The target was a putative metal-binding protein from Prevotellaceae, possibly a single domain of it.

Target sequence: MEYHAHEVLGMMLGQTFTDASLISAMHNTFGNDAKYYSCSQNDMTAEQLIAFLKSKGKFVEVDGGYTVNTAPGGSCGH

Starting antibody Fv, with heavy (HC) and light (LC) chains each numbered sequentially: VH: EVKLQQSGAELVKPGASVKLSCTASGFTITNSYIHWVKQRPGQGLEWIGRINVSSGVTKYDPKFQGKATITVDMYSNIAYLRLTSLTSEDTAVYYCGRNSIVDPDILWGAGTTVTVSS VL: DIELTQSPSSVPVTLGESVSISCRSSTSLYDYIEDNLLYWFLQRPGQSPQLLIYYASNRASGVSDRFSGSGSGTDFTLRISRVEAGDFGVYYCLQSSGIPFTFGSGTKLEIK

Folding the sequences together gives this model.
Amino acid sequence: MEYHAHEVLGMMLGQTFTDASLISAMHNTFGNDAKYYSCSQNDMTAEQLIAFLKSKGKFVEVDGGYTVNTAPGGSCGH
Amino acid sequence: EVKLQQSGAELVKPGASVKLSCTASGFTITNSYIHWVKQRPGQGLEWIGRINVSSGVTKYDPKFQGKATITVDMYSNIAYLRLTSLTSEDTAVYYCGRNSIVDPDILWGAGTTVTVSS
Amino acid sequence: DIELTQSPSSVPVTLGESVSISCRSSTSLYDYIEDNLLYWFLQRPGQSPQLLIYYASNRASGVSDRFSGSGSGTDFTLRISRVEAGDFGVYYCLQSSGIPFTFGSGTKLEIK
């Protein structure tokens, strides 16, 4: 099953994560075998999606880890 | 040096198949997409498709479904484009290009010329 | 398929002049996560494409600040300041918002 990156951002709202706790939360929410996609990327593992979202500046560092801002997720260009 | 080395020019007959290679050197192609792009003589660029190297999952432009097959051997750092049932419309330069999951910058090979001649 | 319309198809330019090239998309290329999924490439005669701009406005590594990209959504512009001999060739835009990824038809920058 493949999940859009915005679903992961939505799951993270109001919570603080480390890489380890985010991976655990993703596995608990979407399943251990889940893959992730964005408009330009597909078939990412949880670790790849986290690296991708960091590279896009979507995480805000806070005491004890990181969180996400509340901006709405995008949709692909159709 | 970080580069993609493409295989040499191919002169082939109509109806044959050809397999082009794209070898990564100076980096490991895991966590990469490898794209293939076609350019006919005097024409623009056409995206053929790509492969997510770590998963082996491919995406193609429907125009190339059945014509092109993209594969990878990630242990040897080589991506391949196989073209089948060649016609004169397949005469083109074929480029490979790589981006990583996190870095949108694209590394291009120098291209492989395929000439289909009866 | 997402169509990219480039204009003009060719433009003669004198060295030292500045020029702008347009790329218009049939649908918005904006994505909250990835920004505007629009790239600009230069292909010099006999060479492979070279990435100039990614995500509409970010210069690729090693690309001169004489190149700048702007625009959002459906309308995008590449500006080339103080054109040099190495800038001549064909410029392509590319979208990565939807599969199949598609290139514009190209804009040829040629010496006047």

All structures and outcomes here were computed rather than measured, so any statement about binding is a prediction drawn from a modelled interface.

The first variant combined LC Tyr32Ala and LC Ile33Arg, and the modelled interface deteriorated sharply. In CDR-L1, Tyr32 had rested against target Lys58 and Pro72, while Ile33 had nestled among target Ala5, Leu9, Phe52, Leu53 and Lys56. The variant could not be placed reliably. Removing a ring and introducing a charge at this largely nonpolar patch could each have been costly.

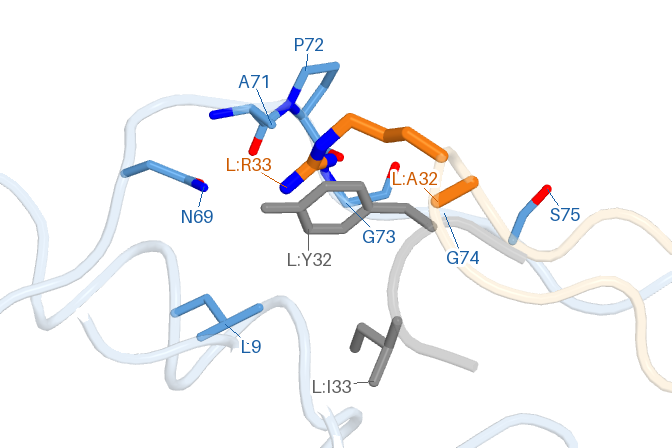
LC Tyr32Ala and Ile33Arg laid onto the earlier pose near target Leu9 and Pro72, with old side chains gray, new ones orange and target residues blue. Dashes in these pictures mark polar contacts in a single prediction; the text follows the consensus of the predictions, so the two can differ.

HC Ser54Leu with LC Glu34His also caused a large deterioration. Ser54, in CDR-H2, had hydrogen-bonded to target Gln48, and Glu34 to target Ser38, Ser40 and the backbone of Cys39 and Ser40. No dependable pose emerged. A leucine side chain cannot hydrogen-bond, and histidine is a poor mimic of a carboxylate, so either substitution may have been responsible.

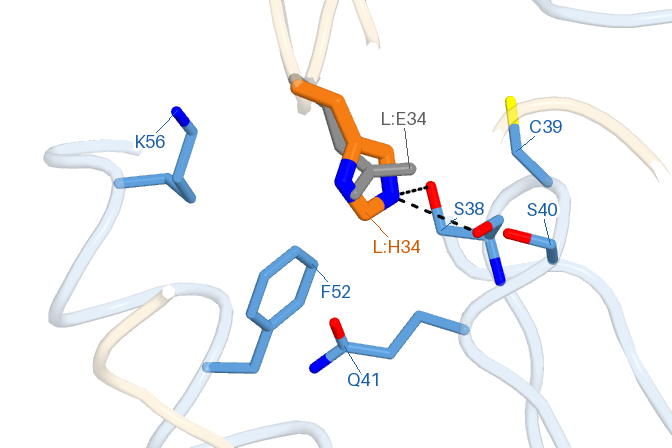
LC Glu34His beside target Ser38, Cys39, Ser40 and Phe52.

With HC Asn52Lys, LC Ser96Arg and LC Gly98Ser, the modelled interface improved. Asn52 had bonded to the backbone of target Asn42 and Asp43. Lysine kept the Asp43 bond, added a salt bridge to that residue and reached target Gln48. In CDR-L3, Arg96 settled against target Ser40, which serine had only grazed, and Ser98 brushed the target's C-terminus. Longer reach plausibly helped, although no substitution was tested alone. All three were carried into the running best.

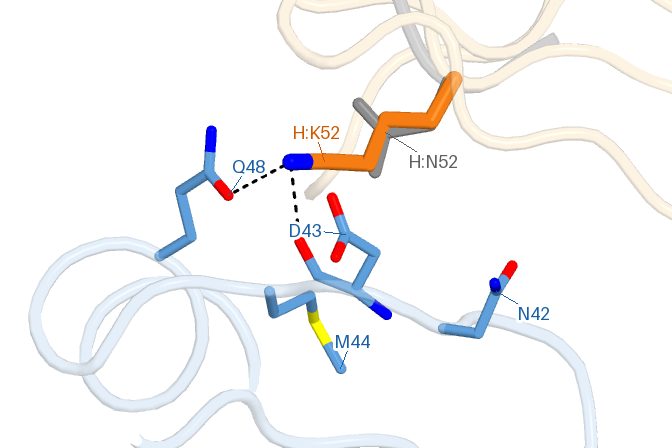
HC Asn52Lys near target Asn42, Asp43 and Gln48.

LC Tyr32Ser, Glu34Leu and Arg96His together made the modelled interface deteriorate severely, leaving no trustworthy pose. The variant gave up the ring lying on target His6, Leu9 and Pro72, the carboxylate holding target Ser38 to Ser40, and the arginine against Ser40. The blame could not be divided among them.

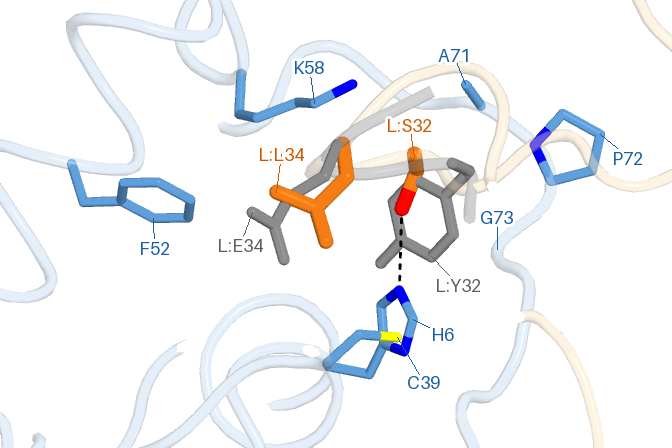
LC Tyr32Ser and Glu34Leu with target His6, Cys39, Phe52, Lys58 and Pro72.

A steep deterioration followed LC Ile33Tyr alone. Isoleucine had bridged the target's helices, touching Ala5, His6 and Leu9 on one side and Phe52 and Leu53 on the other. Tyrosine lay only along His4 to Leu9, losing Phe52, Leu53 and Lys58. The site apparently needed isoleucine's compact, branched shape.

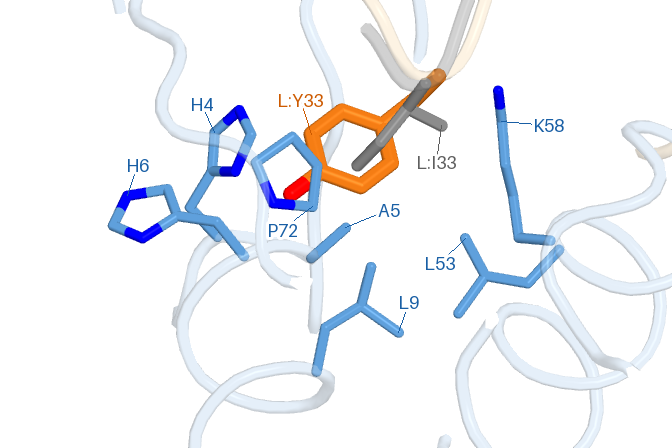
LC Ile33Tyr among target His4, Ala5, His6, Leu9 and Leu53.

Pairing HC Lys52Gln with HC Val57Ser improved the modelled interface. Glutamine gave up the salt bridge but kept the hydrogen bonds to target Gln48 and the Asp43 backbone, suggesting that a positive charge was dispensable. Ser57 stayed against Asp43, as valine had, and added a bond to target Asn42, while HC Ser54 bonded to Gln48. Neutral hydrogen-bonding groups seemed to suit this polar loop, and both substitutions joined the running best.

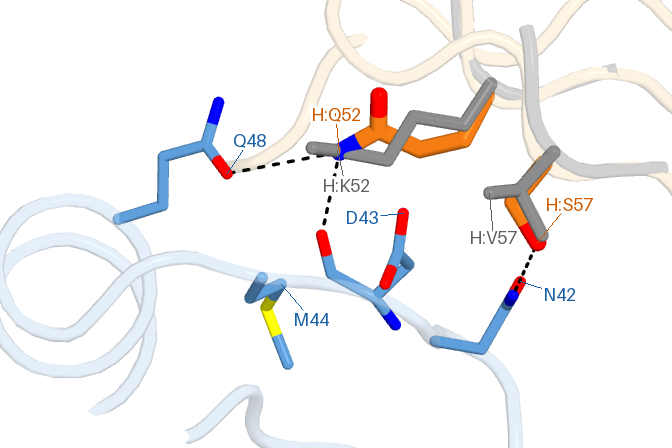
HC Lys52Gln and Val57Ser facing target Asn42, Asp43 and Gln48.

The modelled interface deteriorated greatly with LC Arg96Gly and LC Pro100Leu. Glycine lost arginine's packing on target Ser40, and position 100 made no lasting contact before or after. Despite some gains elsewhere, HC Asn99 and Ile101 lost their bonds to target Gln41, and HC Gln52 its bond to Gln48. Adding a glycine and removing a proline may have loosened CDR-L3 where it meets the heavy chain.

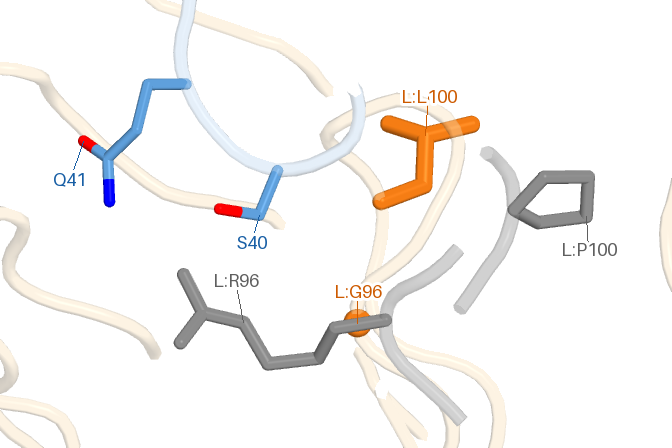
LC Arg96Gly and Pro100Leu near target Ser40 and Gln41.

LC Tyr32Trp led to a deterioration. Tryptophan preserved the packing on target Leu9, Lys58 and Pro72 and reached Gly73, but lost tyrosine's hydrogen bond to Thr70. Next door, LC Ile33 slipped away from target Leu53 and Lys56. Tyrosine's size and hydroxyl probably fitted better.

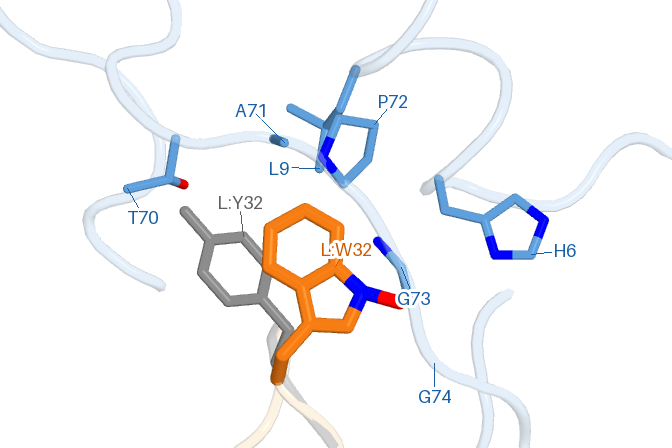
LC Tyr32Trp beside target Leu9, Thr70, Pro72 and Gly73.

On LC Ile33Pro, the modelled interface deteriorated badly. Proline still met target Ala5, Leu9 and Leu53 and gained a backbone bond to Lys58, but no longer reached His6, Phe52 or Lys56. LC Glu34 also lost its bond to the target Cys39 backbone. Like tyrosine, proline missed Phe52, again suggesting that this site had to be filled across its width.

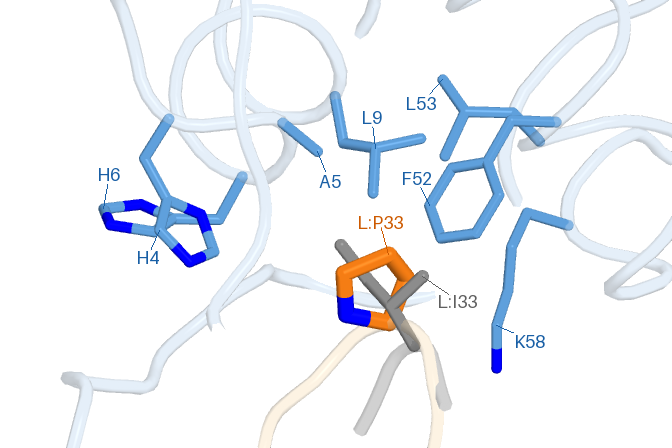
LC Ile33Pro among target Ala5, Leu9, Phe52, Leu53 and Lys58.

HC Ser57Lys with LC Ser97Asn left the modelled interface essentially unchanged. Lysine stayed against target Asp43 without forming a salt bridge and lost the bond to Asn42, while Asn97, like serine, only skimmed target Cys39, Cys76 and Gly77. Small packing gains by HC Tyr33 and Ile101 may have offset the loss. Neither substitution was kept.

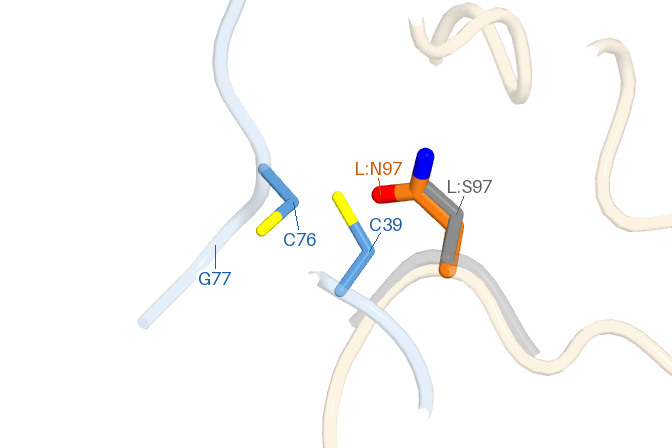
LC Ser97Asn near target Cys39, Cys76 and Gly77.

Introducing HC Ser100Arg in CDR-H3 made the modelled interface deteriorate. Both residues scarcely met target Gln41, so the local contacts did not explain the result. LC Ile33 did lose target Phe52, Leu53 and Lys56, hinting at an indirect shift in the pose.

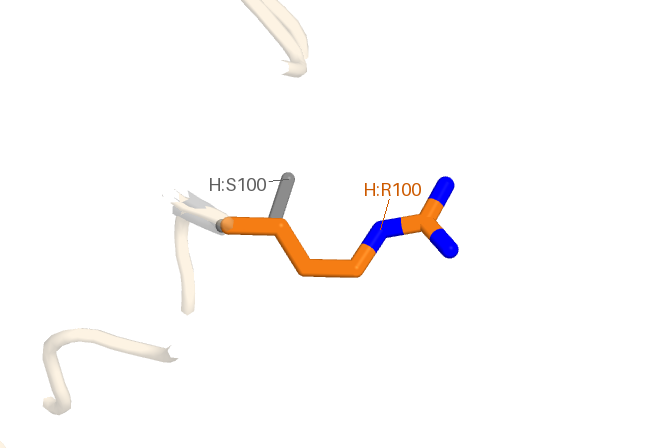
HC Ser100Arg, with no target residue close enough to be drawn.

When HC Ser55Asn accompanied LC Ser97Asn, the modelled interface deteriorated. Position 55 traded a bond to the target Asp43 side chain for one to its backbone, and HC Ser57 picked up a bond to Asp43. Asn97 now leaned on target Cys76 and bonded to the Gly77 backbone. These contacts offered no clear reason for the decline.

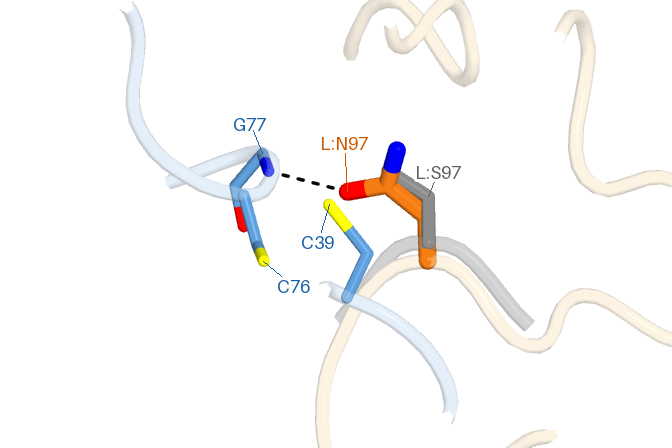
LC Ser97Asn with target Cys39, Cys76 and Gly77.

HC Val102Pro brought a deterioration as well. Valine had lain against Ala51 and Ser55 of the target helix, whereas proline met Phe52 and Ser55. HC Gln52 and Ser54 lost their bonds to target Gln48, and HC Asn99 its bond to Gln41. Proline's constrained backbone may have reshaped CDR-H3 and displaced the heavy chain.

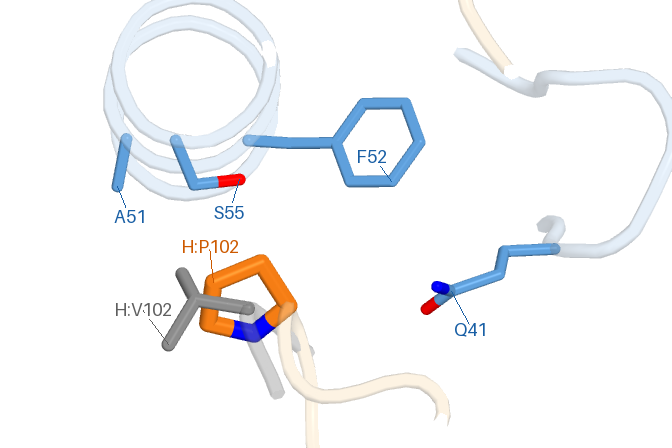
HC Val102Pro against target Ala51, Phe52 and Ser55.

The modelled interface improved with HC Ser54Asp. Aspartate bonded to target Gln48 just as serine had, but a carboxylate may be a better acceptor for that amide. HC Ile101 also regained target Met44, and the HC Val102 backbone bonded to target Lys56. Asp54 entered the running best.

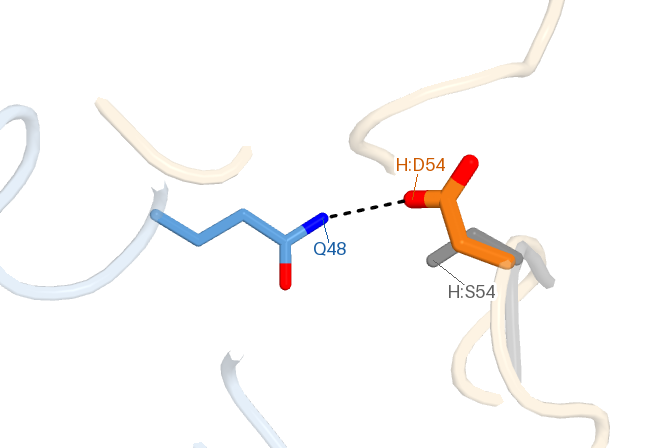
HC Ser54Asp beside target Gln48.

LC Ser97Phe improved the modelled interface and was kept. In the running best, serine had bonded to the target Gly77 backbone; the ring instead lay across target Cys39, Ser75 and Cys76. LC Tyr30 and Asp31 gained bonds to Ser75, while LC Thr27 lost Gly77. A broad nonpolar face probably covered the cysteines better than serine or asparagine could.

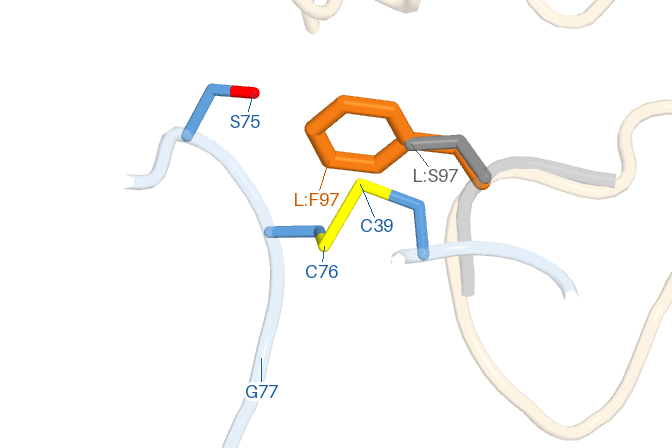
LC Ser97Phe with target Cys39, Ser75, Cys76 and Gly77.

That variant was the best overall, with a confidently modelled interface greatly improved over the start. It carried HC Asn52Gln, Ser54Asp and Val57Ser, and LC Ser96Arg, Ser97Phe and Gly98Ser.

Its sequence was: VH: EVKLQQSGAELVKPGASVKLSCTASGFTITNSYIHWVKQRPGQGLEWIGRIQVDSGSTKYDPKFQGKATITVDMYSNIAYLRLTSLTSEDTAVYYCGRNSIVDPDILWGAGTTVTVSS VL: DIELTQSPSSVPVTLGESVSISCRSSTSLYDYIEDNLLYWFLQRPGQSPQLLIYYASNRASGVSDRFSGSGSGTDFTLRISRVEAGDFGVYYCLQRFSIPFTFGSGTKLEIK

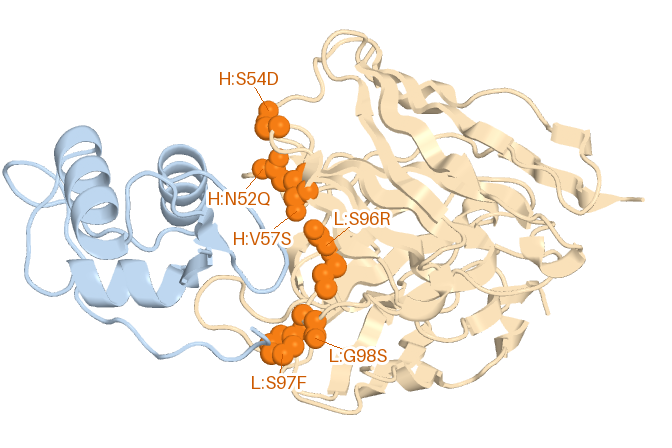
The whole final complex, with the target pale blue, the binder pale orange and side chains that differ from the start as orange spheres.

For this target, the predictions favored a CDR-L1 anchor: a branched aliphatic residue at LC Ile33 between target Leu9 and Phe52, tyrosine at LC 32 against target Pro72, and a carboxylate at LC Glu34 for target Ser38 to Ser40, though Glu34 was never changed alone. In CDR-L3 they favored an aromatic ring at LC 97 over the target cysteines and, less certainly, arginine at LC 96 against target Ser40. Target Asn42, Asp43 and Gln48 were best met by hydrogen-bonding side chains, namely aspartate at HC 54 and, on evidence from combined substitutions, glutamine at HC 52 and serines at HC 55 and 57. The predictions argued against larger rings at LC 32 or 33, proline at LC 33 or HC 102, arginine at HC 100, and combinations that stripped the CDR-L1 anchor or might loosen CDR-L3.